Stepwise replacements in a minibinder against an Acinetobacter excinuclease

The target was an excinuclease from Acinetobacter, possibly a single domain of it.

Target sequence: MSIKNICIALALGVSGIASVQAADTIHQFNFKEAVDRAVADGVLDGTVKFYLAGTQAGGQVLQKGLVTNKKTNGFGKTAENACDHVLRSALIQFEKTAKSRGANAVTNITSFYKSNETRSTTTYDCAKGTAVAGVALKGDITKF

Starting binder sequence: SDEEQFQRFEQLLEEFFPDGEEFRQQLIQQFRQNGVEQFRQMIRQLLQILDQEPDDYDDDGEDIKQVIKQRLQQILQALQQ

Here is the predicted structure of the unmutated complex.
């Protein structure tokens, strides 16, 4: 079996002969870096700040425990690229909701994949399967 | 001819996966190096994986999956000559 065949099978998430791969893999990517890229690219305007759980205290919580759950085409894409795209979709929804409530932040953000809350002060979770990448976040709409 | 079939295959890849140039080139290289029958079997394995993947997707995620399956099936049909 050529090295190229091995690389393609791994890139597509297909094991050739001996193993059945799990469909979804949970990835952790840096949250601040992804937010900063989204602002730099103009996807977010920077007027709403985003804080993972445990990284920002205070503020007036206007809506607690808002969940956003987004999906995107992941086929033929790396997890990094697909997950970055779908995170942006989730952040856009949070930004829109925060602005509509007169807020300027989303605080206590946790990953909420399959309704299971996972806390991290540095990363977000993204589920990447062969065809679909998904991000679910839970956060508080907060005014400072 | 085989060249016309290959050109149609390349056109379908660009239409279906426009943002995946590296992925498209890997598929093209697999086709040229391993032959069309081995390549068709790889696509059938991908379709089988997509059918068997357990998922927790809502309707949006399932719609994405179905579009990808349809595109892979069209590629298989283009290669049956």
């Amino acid at each position: 079996m050529s090295i190229k065949n091995i690389c393609i099978a791994l890139a597509l998430g297909v094991s050739g002969i001996a193993s059945v791969q799990a469909a979804d893999t949970i990835h952790q990517f840096n949250f601040k870096e992804a937010v900063d890229r989204a602002v730099a690219d103009g996807v977010l305007d920077g007027t709403v700040k985003f804080y993972l759980a445990g990284t920002q205290a205070g503020g007036q919580v206007l809506q607690k425990g808002l969940v956003t759950n987004k999906k995107t085409n992941g086929f033929g894409k790396t997890a990094e690229n697909a997950c970055d795209h779908v995170l942006r979709s989730a952040l856009i929804q949070f930004e829109k909701t925060a602005k509509s409530r007169g807020a300027n932040a989303v605080t206590n953000i946790t990953s909420f994949y399959k309704s299971n809350e996972t806390r991290s002060t540095t990363t977000y979770d993204c589920a990447k399967g062969t065809a679909v990448a998904g991000v679910a976040l839970k956060g508080d709409i907060t005014k400072f | 001819s085989d060249e016309e079939q290959f050109q149609r295959f390349e056109q379908l890849l660009e239409e279906f996966f426009p943002d995946g140039e590296e992925f498209r080139q890997q598929l093209i290289q697999q086709f040229r190096q391993n032959g069309v029958e081995q390549f068709r079997q790889m696509i059938r394995q991908l379709l089988q994986i997509l059918d068997q993947e357990p998922d927790d997707y809502d309707d949006d995620g399932e719609d994405i999956k179905q579009v990808i399956k349809q595109r892979l099936q069209q590629i298989l049909q283009a290669l049956q000559q």

All structures and binding outcomes were computed predictions, and none was measured.

Trial 1 introduced F17M+D58F+I68E into the starting binder. Loop residue F17 had packed against target F75, D58 had formed a salt bridge with target K71, and I68 in helix 4 had contacted target F75 and A131. Taken together, the replacements appeared to strongly disfavor predicted binding, and no reliable complex emerged. Removing a charge pair while placing a carboxylate on a nonpolar patch was a plausible cause.

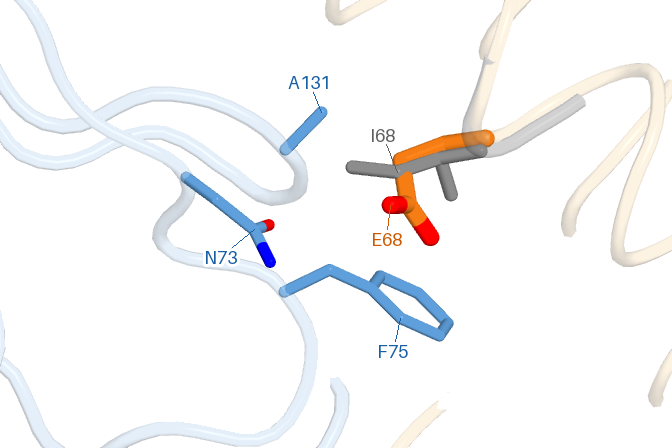
I68E overlaid on the earlier pose near target N73, F75 and A131, with the old side chain gray, the new one orange and target residues blue. Here and below, any dashes link polar atoms that lie close in one sampled model; the text counts only contacts that most of the models share.

Trial 2 tested D56E+D58N+V67S. Loop residues D56 and D58 had contacted target K114 and K71, respectively, while V67 had no steady partner. The modelled interface became much weaker, with no dependable binding geometry. Asparagine resembles aspartate but lacks its charge, so the lost pairing with target K71 may have mattered. The starting sequence remained the working design.

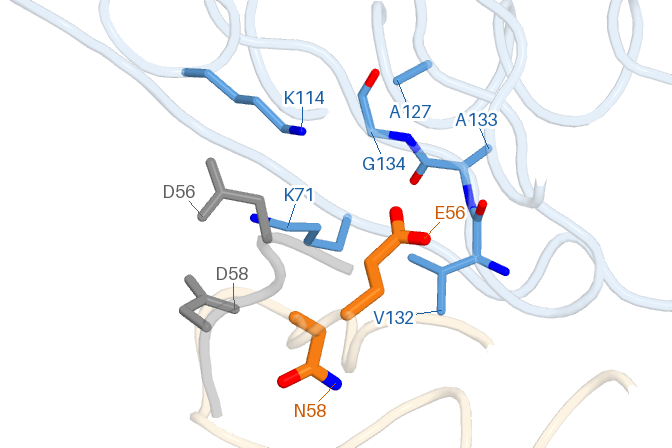
D56E+D58N overlaid on the earlier pose near target K71, K114 and V132.

Trial 3 combined L27M+L50I+D55T. L27 in helix 2 had grazed target L12, L50 in helix 3 had packed against target T130, and D55 had made no lasting contact. With these replacements, predicted affinity was higher, and the variant became the working design. In a shifted pose, M27 packed on target L12, I50 reached target F75 as well as T130, and D56 traded target K114 for a salt bridge with K71. Fuller nonpolar packing and the added charge pair probably helped.

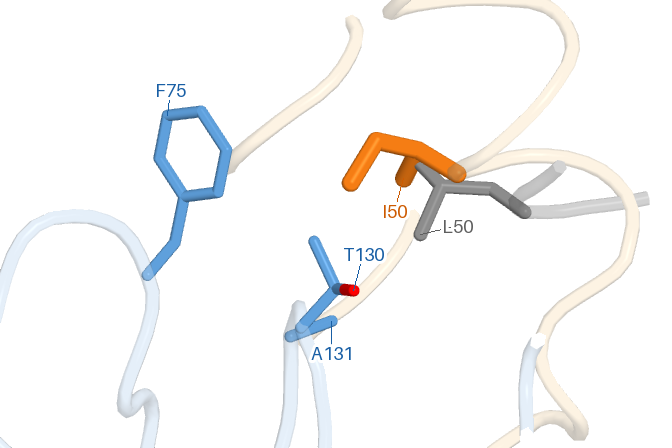
L50I beside target F75, T130 and A131.

Trial 4 examined M42Q+I49R+I68T. In helix 3, M42 had contacted target I8 and I49 had no steady partner, while I68 had packed against target N73, F75 and A131. The model estimated that the set diminished binding, and it was not kept. The binder shifted, with Q42 meeting target L10, R49 only brushing the surface, and T68 hydrogen bonding to target N73 but losing A131. A salt bridge from D59 to target K70 also disappeared, so the new polar contacts may not have repaid the losses.

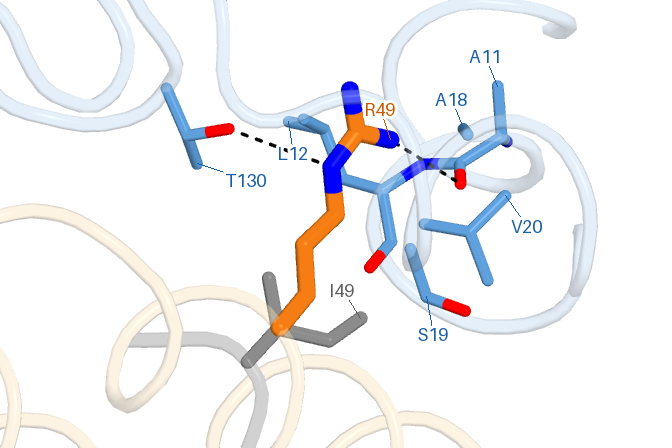
I49R near target A11, L12 and T130.

Trial 5 introduced F17S+D56G+I64M. F17 had contacted target F75, D56 had paired with target K71, and I64 in helix 4 had rested on target K71, T72, N73 and V132. Placed in the working design, these replacements shifted predicted binding very unfavorably. No credible pose was obtained, perhaps because an aromatic ring, a salt bridge and a branched packing residue were all lost at once.

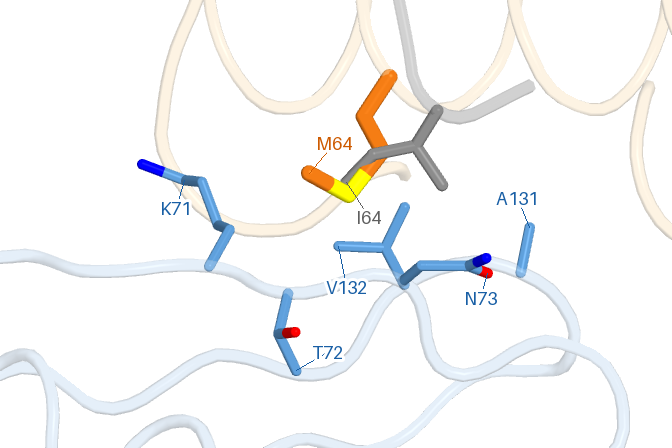
I64M near target K71, T72, N73 and V132.

Trial 6 tested L46M+I68M. L46 in helix 3 had lightly touched target L12, and I68 had covered target N73, F75 and A131. The pair produced much weaker computed binding, and the binder could not be placed reliably. Both positions stayed nonpolar, suggesting that the longer, flexible methionine was a poor fit at one or both.

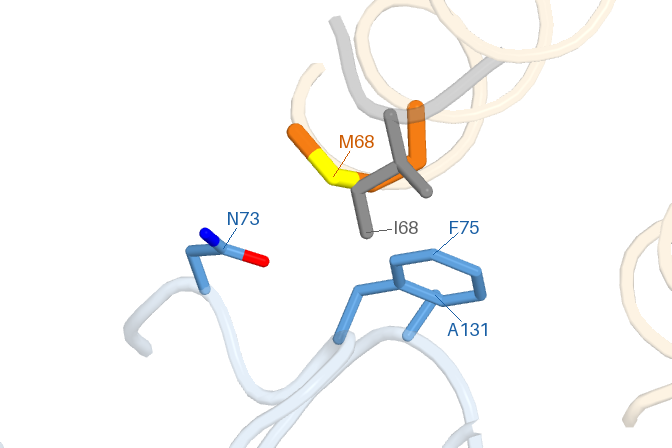
I68M beside target N73, F75 and A131.

Trial 7 paired Q41M+L72F. Q41 had no stable target contact, whereas L72 in helix 4 had packed against target F75. Together, the replacements appeared to sharply disfavor predicted binding. No trustworthy complex was available to explain this, although a second ring may have crowded the space around target F75.

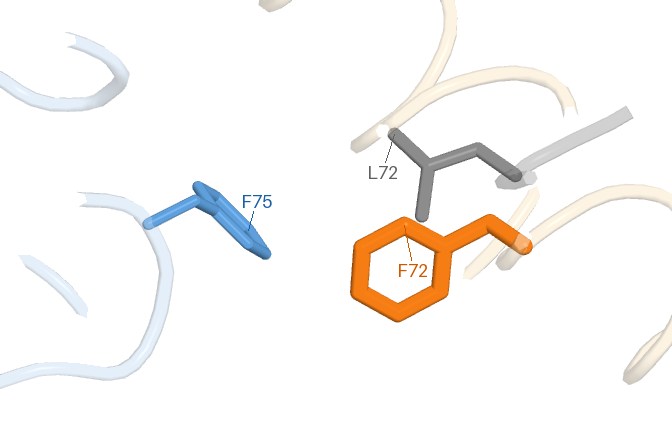
L72F beside target F75.

Trial 8 examined Y57R+D59M+L72R. Y57 had skimmed target K71, D59 had formed a salt bridge with target K70 and a hydrogen bond with S89, and L72 had contacted target F75. The predicted interface became far weaker, without a well-defined pose. Adding arginine and removing aspartate near the target lysines probably spoiled the charge match, and R72 put a charge where nonpolar packing had been.

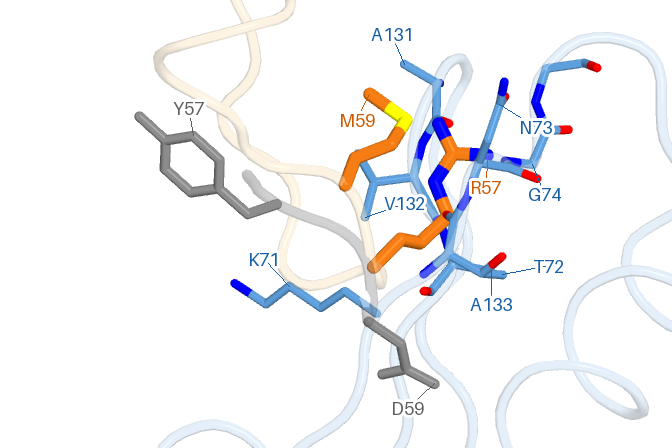
D59M+Y57R overlaid on the earlier pose near target K71, N73 and V132.

Trial 9 combined F17L+I64V+I68V. F17 and I68 had both contacted target F75, and I64 had lain along target K71 to N73 and V132. Once these were in the sequence, predicted affinity was lower, and the working design was unchanged. The smaller residues kept most of their partners, but the pose moved, V68 lost target N73, and D59 lost target K70. The three may collectively have filled the interface less well.

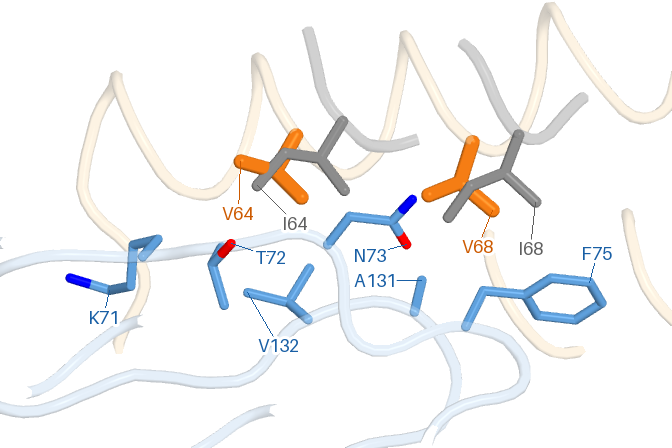
I64V+I68V near target K71, N73, F75, A131 and V132.

Trial 10 tested Q30T+L72A. Q30 in helix 2 had no regular partner, and L72 had leaned on target F75. By the model's estimate, the pair reduced binding, and it was set aside. T30 reached target C7 in an altered pose, but A72 no longer held contact with the target and the D59 salt bridge was lost. Alanine was probably too short to cover target F75.

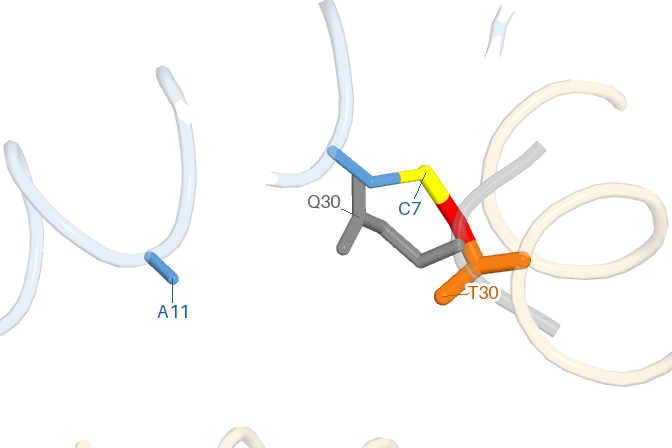
Q30T near target C7 and A11.

Trial 11 introduced E22L+Q26Y+I49M. Q26 in helix 2 had brushed target A11, L12 and G13, while E22 and I49 had no steady contacts. In the working design, this set shifted computed binding unfavorably and was dropped. Y26 packed on target I8, but L22 and M49 found no partners. The accompanying change in pose separated E53 from target A131 and D59 from target K70, which may have outweighed the gain.

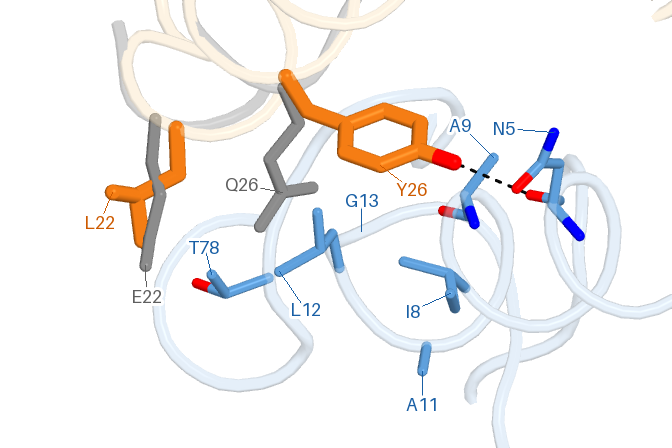
Q26Y+E22L near target I8, A11, L12 and G13.

Trial 12 examined D59F+L72V. D59 had interacted with target K70 and S89, and L72 with target F75. The result was weaker predicted binding, so neither was retained. F59 spread across target K70, K71, Y113 and nearby residues, and V72 still reached target F75 as the binder moved. Broad aromatic contact apparently did not offset the lost salt bridge, the shorter side chain at 72, or both.

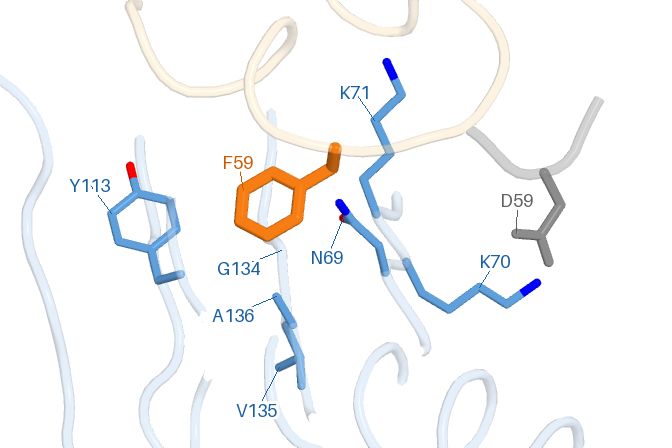
D59F near target K70, K71 and Y113, with the old binder overlaid on the new pose.

Trial 13 combined G20Q+L46V+I49R. Loop residue G20 had only grazed target G76, L46 had done the same at target L12, and I49 had no consistent partner. As a set, they appeared to favor predicted binding and gave the new working design. In the adjusted pose, Q20 hydrogen bonded to the backbone of target F75 and G76 and packed on K77. V46 contacted target V14 and F75, and R49 hydrogen bonded to target S15 and T130. These additions probably helped, although the different behavior of R49 in trial 4 suggested that its value depended on context.

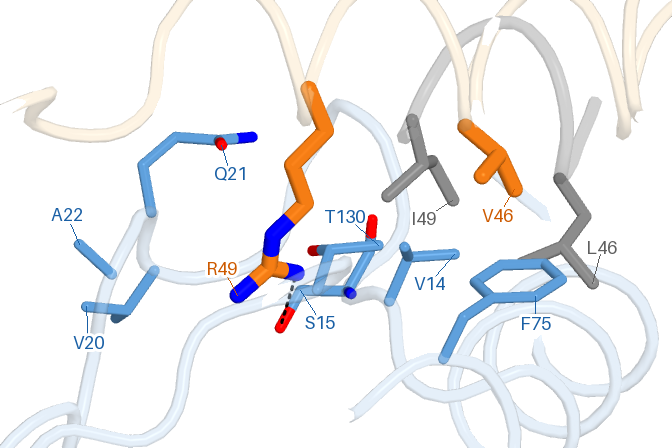
I49R+L46V near target V14, S15, F75 and T130.

Trial 14 tested Q38A+I50F+I64L. Q38 had no steady contact, I50 had packed on target T130 and A131, and I64 on target K71, T72, N73 and V132. The modelled interface became much weaker, and the variant was discarded. F50 added target F75, but L64 lost target N73, and hydrogen bonds from Q20 to target G76 and R49 to target T130 disappeared. Altered side-chain shape may have disturbed the fit, but these modest changes did not fully explain so large a drop.

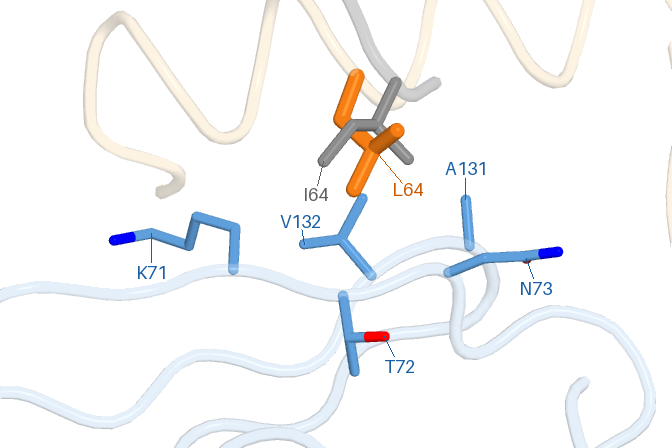
I64L near target K71, T72, N73 and V132.

Trial 15 introduced Q38G+M42Q+V67N. Only M42 had held steady contacts, with target I8 and L12. With the set in place, predicted affinity was higher, and all three were carried forward. Q42 only skimmed target L12 and V14, and G38 and N67 had no steady partners. Nearby, however, Q45 gained target V14 and V46 gained target L12, so any benefit may have been indirect.

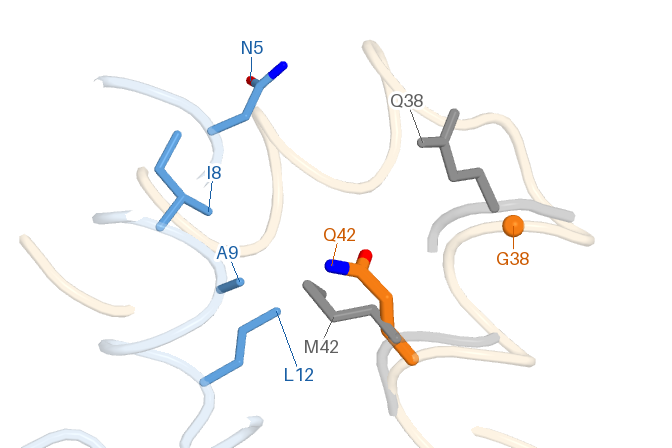
M42Q+Q38G near target N5, I8, A9 and L12.

Trial 16 paired E53Y+I64Q. Loop residue E53 had packed against target G129 and T130 and hydrogen bonded to the T130 backbone, while I64 had retained its contacts around target V132. The model estimated greatly diminished binding and found no convincing pose, so the working design stood. Tyrosine may have disrupted the backbone contact, and polar glutamine probably substituted poorly for isoleucine.

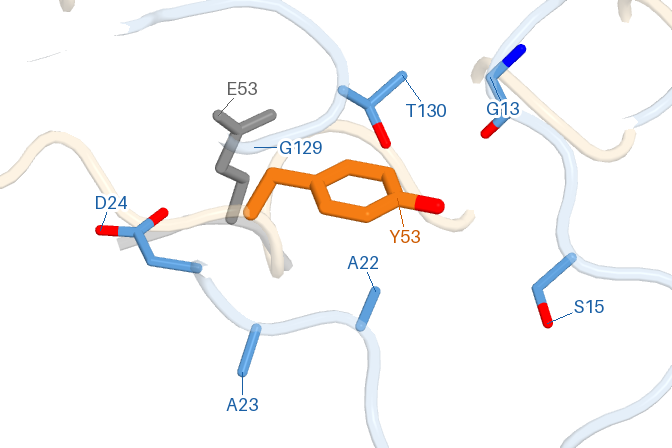
E53Y overlaid on the earlier pose near target A23, D24, G129 and T130.

Trial 17 examined Y57G+I68T. Y57 no longer had a steady partner, and I68 had packed against target F75 and A131. Placed in the working design, the pair shifted predicted binding favorably and was kept. T68 preserved both contacts, G57 made none, and D60 gained target K71, although Q45 lost target V14. Glycine may have let the acidic loop settle, while threonine retained the branched shape of isoleucine. All three replacements of trial 4 had now appeared in improved designs, so that outcome probably reflected their combination or background.

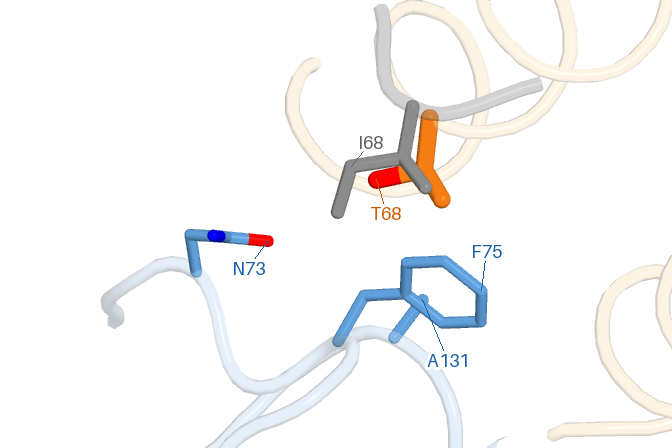
I68T beside target N73, F75 and A131.

This variant was the best overall, with a confidently modelled interface and much better predicted binding than the start. It carried G20Q+L27M+Q38G+M42Q+L46V+I49R+L50I+D55T+Y57G+V67N+I68T.

Final binder sequence: SDEEQFQRFEQLLEEFFPDQEEFRQQMIQQFRQNGVEGFRQQIRQVLQRIDQEPTDGDDDGEDIKQNTKQRLQQILQALQQ

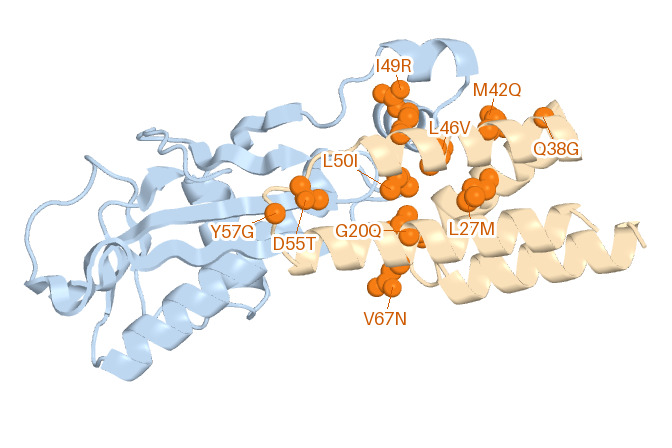
The whole final complex, with the target pale blue, the binder pale orange and side chains differing from the start shown as orange spheres.

Because replacements were always made in groups, the preferences of individual positions remained inferences. The predictions favored a mostly nonpolar surface around target F75, supplied by binder F17, F23, V46, T68 and L72, with F23, M27 and V46 also covering target L12. Compact, branched side chains suited positions 46, 50 and 68, with I50 against target T130 and A131. Isoleucine at 64, on the target strands around K71 and V132, and leucine at 72 appeared worth keeping, since every variant that changed either fared worse.

Around this core, the predictions favored polar residues that reached the target backbone, Q20 at target F75 and G76 and E53 at target T130 to V132, along with acidic D56 and D58 paired with target K71. They argued against removing the aspartates at 56, 58 and 59, placing charge at 68 or 72, shrinking F17, and introducing longer or bulkier side chains at 46, 50, 68 or 72.